The target was an acyl-CoA thioesterase, an enzyme that hydrolyzes the thioester linking an acyl group to coenzyme A. Its binding site comprised an exposed β-strand, a neighboring helix and the loops around them.

Target sequence: MKTSDLKKKSFKLRVYYYDTDKMGVVYHSNYLKWMEMARTEYFRDVFPYKNMEDMGFILPVKTLNIEYINSAKYDEEIEVSVKIEEINNIKIRFSYEMYNSDGVLKAKAETVNVFVDENGKLKRISNELLEELIK

The starting design was a 76-residue minibinder: GVRIRVNLSFVFNDDDDDDDSDAFFFAKLTVEKIDDDGNTIEYPFEFKFEPDNDSDDIVYYIFLFYYFGFDFDEFR

Computed backbone of the complex, before any changes:
């Protein structure tokens, strides 16, 4: 089974004043929150994060790469796209793109997320759970 | 304009077998400032995180970075 069969998902948000500095420019850290929202929504109809927590694990970021290309600004609508590029029993690699409604690319990014138990120890998930995540 | 590229990685320390319960993370942060000609200036940072006894949990620090990320306002 190839990751190319996994669908890309997206959602839209609007930039409000509380996302921005006094010049109306989105704080760089807010892009990371958008990426986390994207991961949460990616799994909502597949295997929600709440279910992962109930099974005793979470999916923290091990590595993050983000390129800030054009500043997102107050009142823009941002579409955040997320896709799984690689997944196995120990990690998920995601890619992200963030565009405004005019098609202007604001940022692109990649994270590698790992499975950890509630004590922060690295976890290897079962093949059964892996199959649930990729369906 | 000027483009900013950020790389952040965490190293989870769970290979300590001398029974030391003090867990810590390393985080490596590289910020690249890229001009219109493609020239880059790199700013490397390293952080060591130690969990706090009462509210410190390796999961809490992971959750904080996972949920909120870094605040890079000084690179705006």
């Amino acid at each position: 089974m190839k990751t190319s069969d996994l669908k890309k998902k997206s959602f839209k948000l609007r930039v409000y004043y509380y996302d921005t500095d006094k010049m109306g420019v989105v704080y760089h850290s807010n892009y990371l929150k958008w990426m986390e929202m994207a991961r949460t929504e990616y799994f909502r109809d597949v295997f929600p994060y709440k279910n992962m927590e109930d099974m005793g694990f979470i999916l923290p970021v091990k590595t993050l790469n983000i390129e800030y290309i054009n500043s997102a600004k107050y009142d823009e609508e941002i579409e955040v796209s997320v896709k799984i590029e690689e997944i196995n029993n120990i990690k998920i690699r995601f890619s992200y793109e963030m565009y405004n409604s005019d098609g202007v690319l604001k940022a692109k990014a990649e994270t590698v997320n790992v499975f950890v138990d509630e004590n922060g120890k690295l976890k290897r998930i079962s093949n059964e759970l892996l199959e649930e995540l990729i369906k | 304009g000027v483009r900013i590229r950020v790389n952040l990685s965490f190293v989870f320390n769970d290979d300590d077998d001398d029974d030391d319960s003090d867990a810590f993370f390393f985080a490596k942060l590289t910020v690249e400032k890229i001009d219109d000609d493609g020239n880059t200036i790199e700013y490397p940072f390293e952080f060591k995180f130690e969990p706090d006894n009462d509210s410190d949990d390796i999961v809490y620090y992971i959750f904080l970075f996972y949920y909120f990320g870094f605040d890079f306002d000084e690179f705006r």

The binder's first strand paired with the target's strand from K62 to Y68, and its helix lay near the target's helix from H28 to R39. All structures and effects on binding described here came from computation, not experiment. Each round made replacements in the template, the best design up to that point, and they were carried forward only if the variant ranked higher.

The first round replaced Y with E at position 67 of the binder's helix, where the tyrosine had no lasting contact with the target. The variant was a better predicted binder and became the template. In a shifted pose, the glutamate lay against target Y27 and H28 and hydrogen-bonded to the backbone of H28 and S29. Backbone NH groups at the start of a helix suit a carboxylate, which probably outweighed the loss of the salt bridge from binder R5 to target E67.

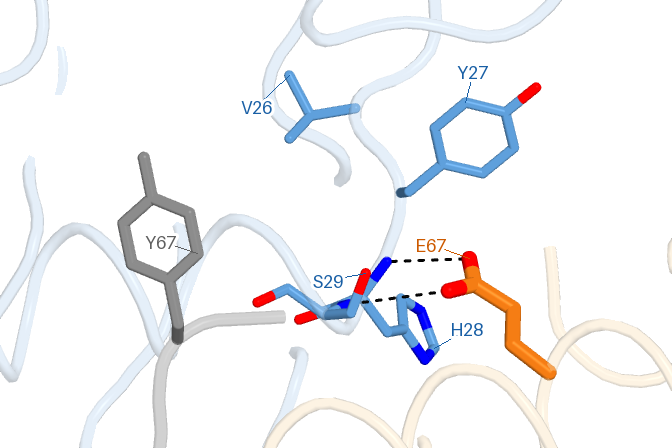
Y to E at position 67 near target Y27, H28 and S29, with the old binder laid onto the new pose, the old side chain gray, the new one orange and target residues blue. Each close-up shows one of several predicted models, with close polar atoms joined by dashes; some don't hold up in repeat predictions, and the text doesn't count them.

Round two combined D to M at position 56 with Y to F at position 60, both in the helix. D56 had formed a salt bridge with target R39, close to the like-charged E36, and Y60 had rested on target S29. The variant ranked far lower. No reliable pose emerged, so the lost charge could be suspected but not singled out.

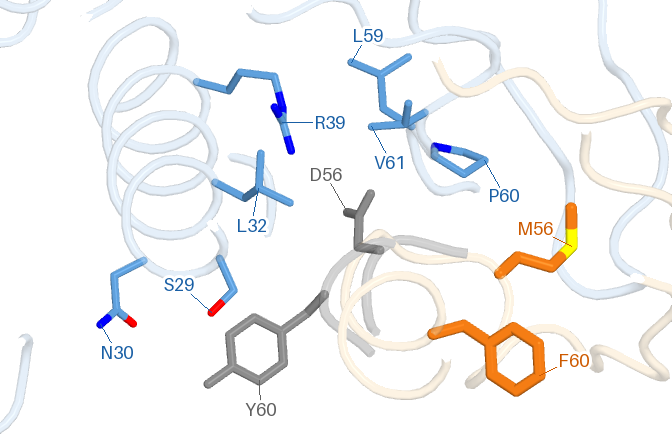
D to M at position 56 and Y to F at position 60, laid onto the earlier pose near target S29, L32 and R39.

Next came R to L at position 5 and F to T at position 72. R5, in the strand, had only grazed target I66 and E67, while F72, in a loop, had no persistent contact. The pair was computed to be strongly unfavorable. The variant could not be placed with confidence, and those sparse contacts did not explain why.

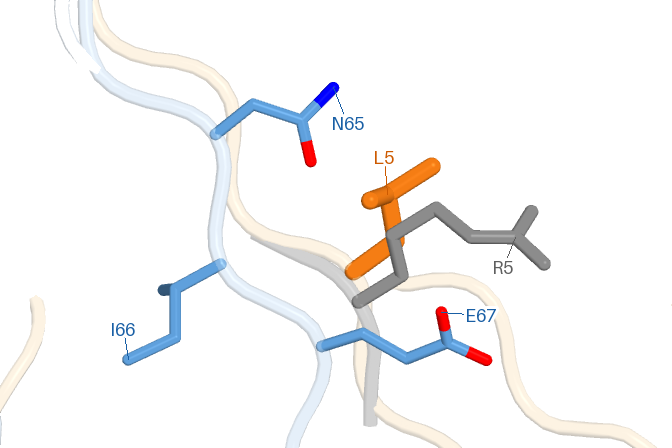
R to L at position 5 beside target N65, I66 and E67.

Round four tried R to I at position 76, where the binder's terminal arginine had formed a salt bridge with target D21. Computed binding went down. The pose was different, with the isoleucine against target H28, and this nonpolar contact apparently did not compensate for the charge pair.

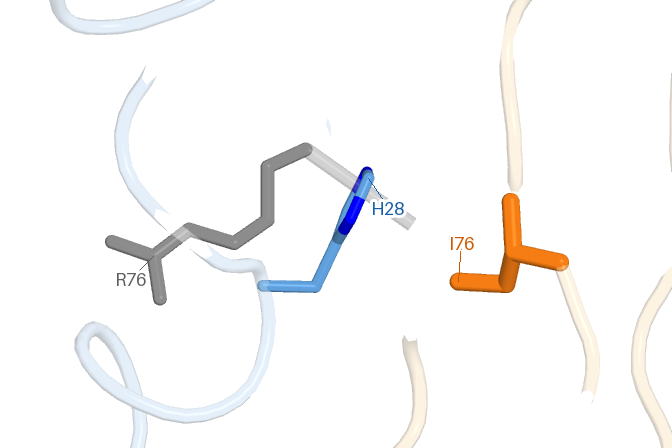
R to I at position 76 near target H28, with the old binder laid onto the new pose.

Round five made two helix replacements, S to T at position 55 and Y to V at position 66. S55 had brushed target P60 and V61, and Y66 had packed against and hydrogen-bonded to target H28. The variant ranked higher, and both were kept. T55 hydrogen-bonded to the backbone of target V61, while V66 made no stable contact. Binder E67 gained a hydrogen bond to target H28 and lost the one to the S29 backbone. The new bonds may have seated the helix better, though neither replacement could be credited alone.

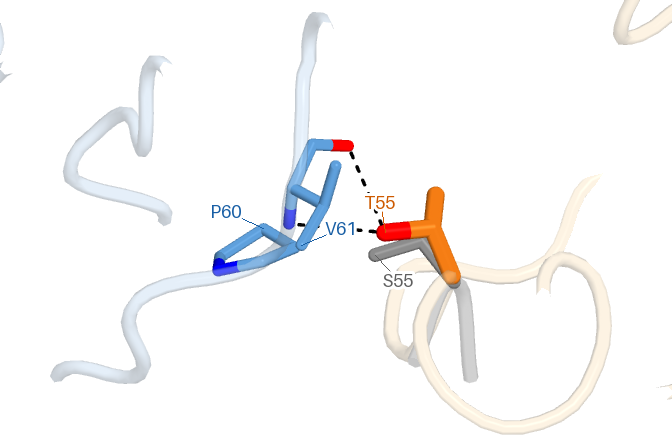
S to T at position 55 beside target P60 and V61.

In round six, the replacement was D to E at position 56, the residue paired with target R39. The result was a poorer predicted binder. The glutamate remained near target E36 but lost the salt bridge, and binder T55 lost its hydrogen bond to target V61. The longer side chain seemed to keep the repulsion without the attraction.

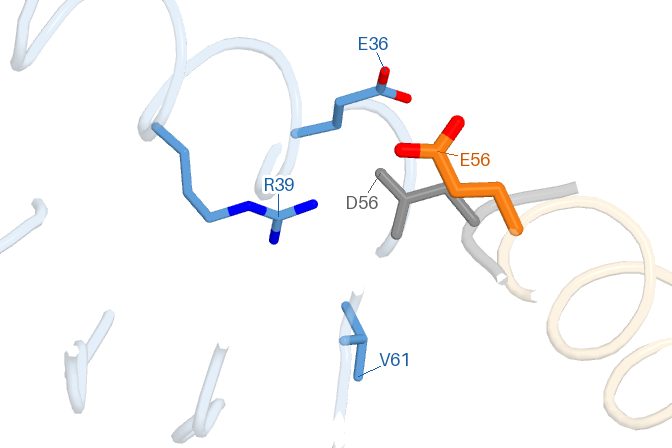
D to E at position 56 near target E36, R39 and V61.

Round seven put the same replacement, D to E, at position 15, a loop site with no regular target contact. It was computed to be unfavorable. The glutamate also stayed clear of the target, and the mixed gains and losses elsewhere offered no clear explanation.

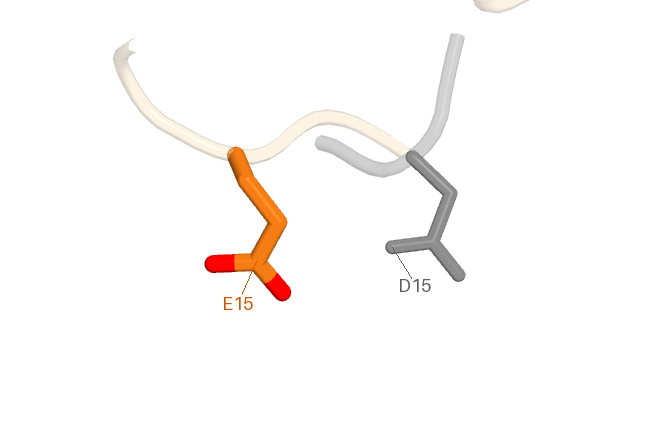
D to E at position 15, with the old binder laid onto the new pose and no target residue close enough to draw.

Round eight paired D to M at position 56 with F to I at position 63. D56 had held the bridge to target R39, and F63 had sat against target S29, L32, L64 and I66. Computed binding fell sharply. The methionine only skimmed target L32, while the isoleucine touched H28, S29 and L32 but no longer the target's strand. Both the missing charge and the shorter reach plausibly contributed.

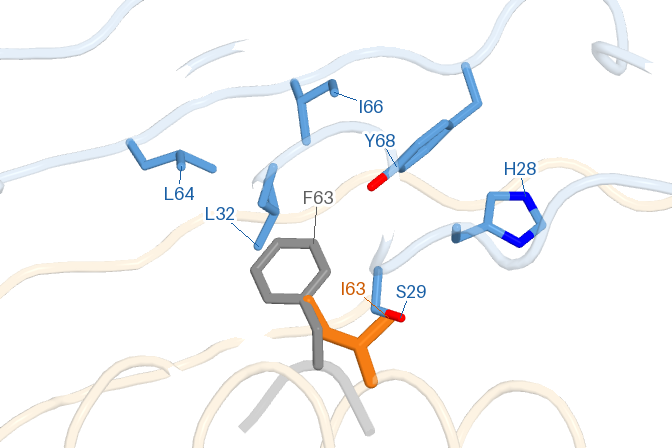
F to I at position 63 among target H28, S29, L32, L64 and I66.

Round nine brought I to L at position 4 and V to A at position 59. I4 had packed against target Y68 and shared a backbone hydrogen bond with it, and V59 had rested on target V61. The pair was computed to be favorable and entered the template. L4 kept the Y68 contacts and also reached target H28, while A59 lightly touched target L32. Binder R3 exchanged its salt bridge with target E67 for a backbone bond with Y68. Longer strand pairing and leucine's extra contact may have helped, but the replacements were not tested separately.

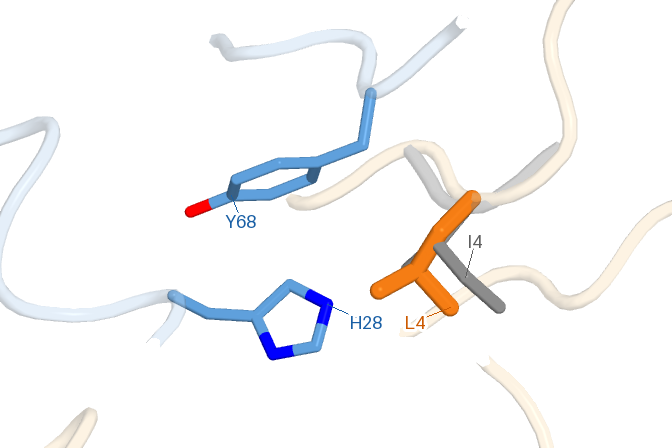
I to L at position 4 beside target H28 and Y68.

Round ten joined Y to F at position 60 with F to I at position 63. Y60 had lain on target S29 and K33, and F63 had spanned the target's helix and strand. The variant ranked lower. F60 kept those partners and added target N30, whereas I63 again lost target L64 and I66, making the smaller side chain at 63 the likelier cause.

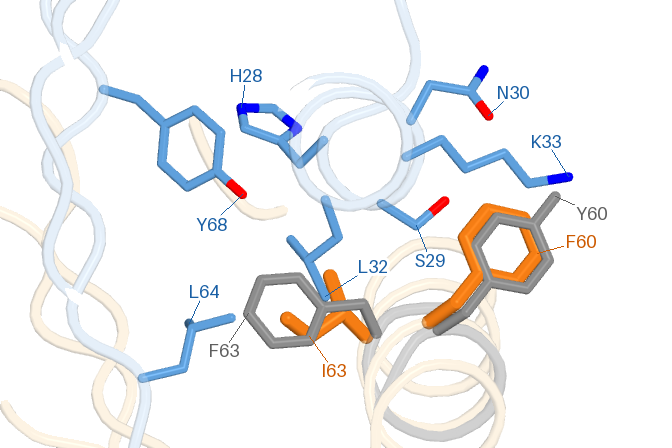
F to I at position 63 and Y to F at position 60 near target H28, S29, L32, K33 and L64.

In round eleven, D to E at position 15, away from the target, accompanied Y to F at position 60, which had touched target S29 and K33. This gave a much poorer predicted binder. The pose shifted, neither new residue held a contact, and binder R3 lost its backbone bond with target Y68. Why such conservative replacements moved the binder was unclear.

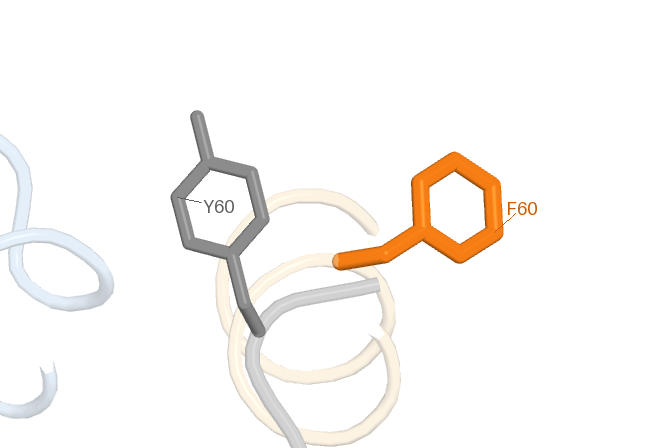
Y to F at position 60, with the old binder laid onto the new pose and no target residue within drawing range.

Round twelve combined S to D at position 9 with Y to F at position 60. S9 had made glancing contact with target K62 and T63, and Y60 had leaned on the target's helix. Computed binding went down steeply. Neither new residue engaged the target, and the strand pairing slipped, with binder V2 now bonded to target Y68 and binder L4 to target I66. Aspartate is poorly suited to β-strands and may have encouraged the slip.

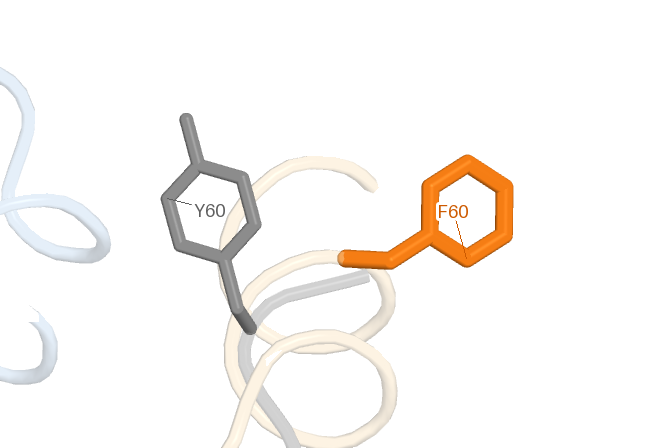
Y to F at position 60, with the old binder overlaid on the new pose and no target residue near enough to show.

Round thirteen tested Y to F at position 60 alone, removing the hydroxyl from the ring that lay on target S29 and K33. Computed binding was essentially unchanged, and the template stayed as it was. Phenylalanine kept both contacts, so the hydroxyl appeared dispensable. The earlier losses involving F60 therefore probably arose from the accompanying replacements or from the combinations.

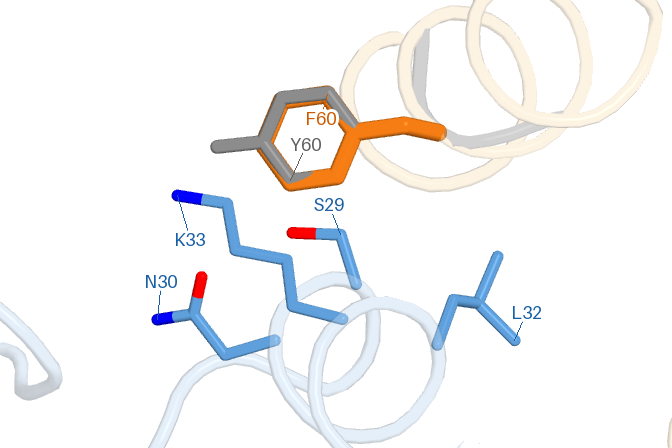
Y to F at position 60 beside target S29, N30, L32 and K33.

Round fourteen tried R to Q at position 5, where the arginine now lay along target E67 and formed a salt bridge with it. The variant ranked far lower and had no dependable pose. Since neither glutamine here nor leucine earlier carried a charge, the arginine may have helped hold the paired strands in register.

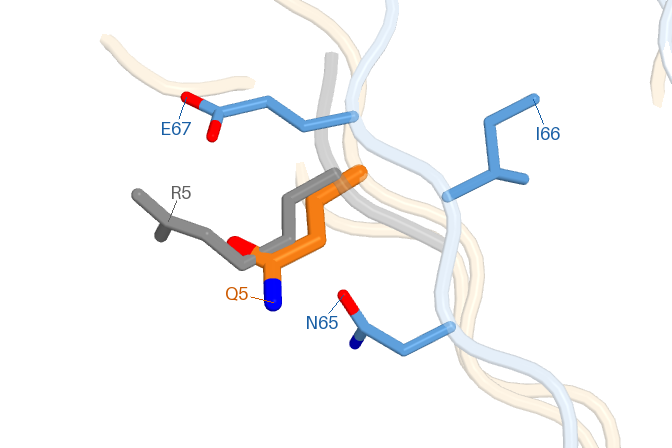
R to Q at position 5 near target N65, I66 and E67.

Round fifteen repeated D to M at position 56 with Y to F at position 60 on the newer template. D56 had touched target E36 and bridged to R39, and Y60 had contacted target S29 and K33. The combination was computed to be highly unfavorable. The pose shifted and both positions lost hold of the target. With F60 neutral alone, removal of the aspartate was the likelier cause.

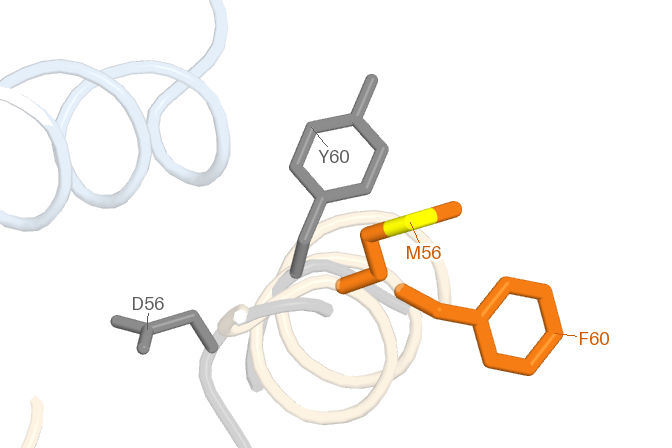
D to M at position 56 and Y to F at position 60, with the old binder laid onto the new pose and no target residue close enough to draw.

Round sixteen coupled Y to F at position 60 with F to Y at position 63. Y60 had rested on target S29 and K33, and F63 on target S29, L32, L64 and I66. The variant was a far poorer predicted binder. In a shifted pose, F60 had no steady partner and Y63 lay on target Y27 instead. The largely nonpolar patch probably could not accommodate the added hydroxyl.

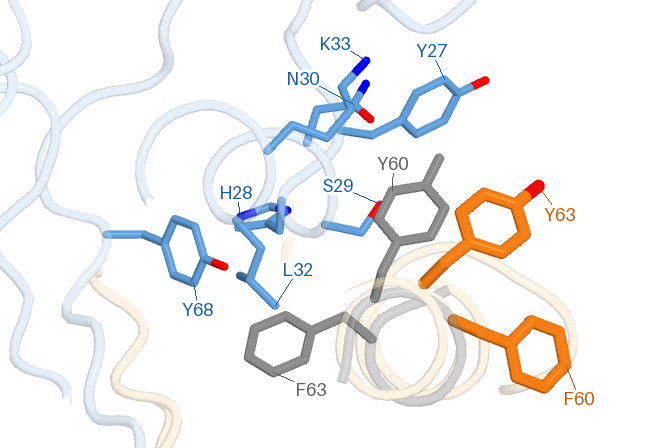
F to Y at position 63 and Y to F at position 60 near target Y27, H28, S29, L32 and K33.

Round seventeen replaced N with P at position 13, a loop residue without a sustained target contact. Computed binding went down. The proline made no contact either, but neighboring binder F12 lost its packing against target K121, perhaps because proline restricted the loop's backbone.

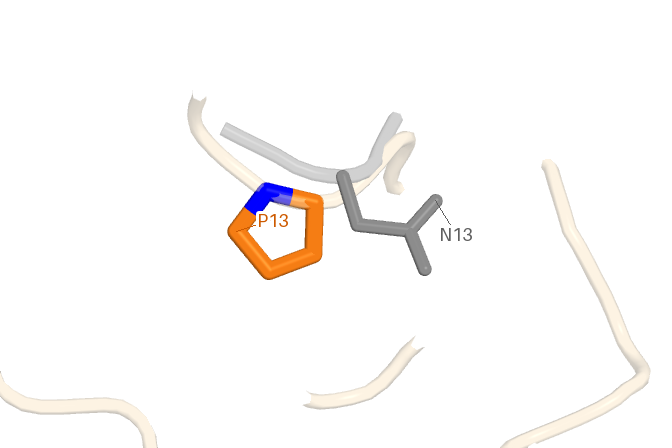
N to P at position 13, with no target residue close enough to draw.

The best design was the template from round nine, which ranked far higher than the start and had a confidently predicted interface. It carried I to L at position 4, S to T at 55, V to A at 59, Y to V at 66 and Y to E at 67.

Final sequence: GVRLRVNLSFVFNDDDDDDDSDAFFFAKLTVEKIDDDGNTIEYPFEFKFEPDNDTDDIAYYIFLFVEFGFDFDEFR

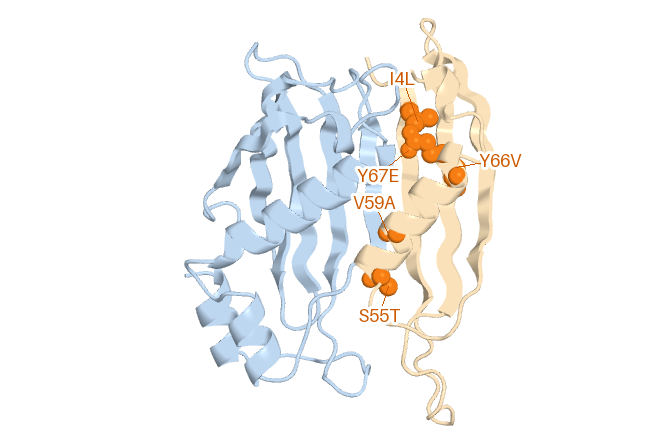
The whole final complex, with the target pale blue, the binder pale orange and the side chains that differ from the start as orange spheres.

Against this target, the predictions favored a binder strand whose backbone paired with target K62, L64, I66 and Y68. Along it, they favored arginine at binder position 5 facing target E67. The best design also had leucine at 4 against target H28 and Y68, and phenylalanines at 10 and 12 against target V61 and K62 and the loop from G120 to L122.

On the binder's helix, the predictions favored a short acidic side chain at 56 for target R39, phenylalanine at 63 for the patch formed by target L32, L64 and I66, and glutamate at 67 for target H28 and its backbone. Either aromatic tested served at 60, and threonine at 55 supplied a hydrogen bond to the target's V61 backbone. At the terminus, arginine at 76 paired with target D21.

The predictions argued against removing the charges at binder positions 5, 56 and 76, lengthening the acid at 56, and putting a smaller or more polar residue at 63. They also cautioned against aspartate at strand position 9, and against treating loop positions such as 13 and 15 as free to change merely because they did not touch the target.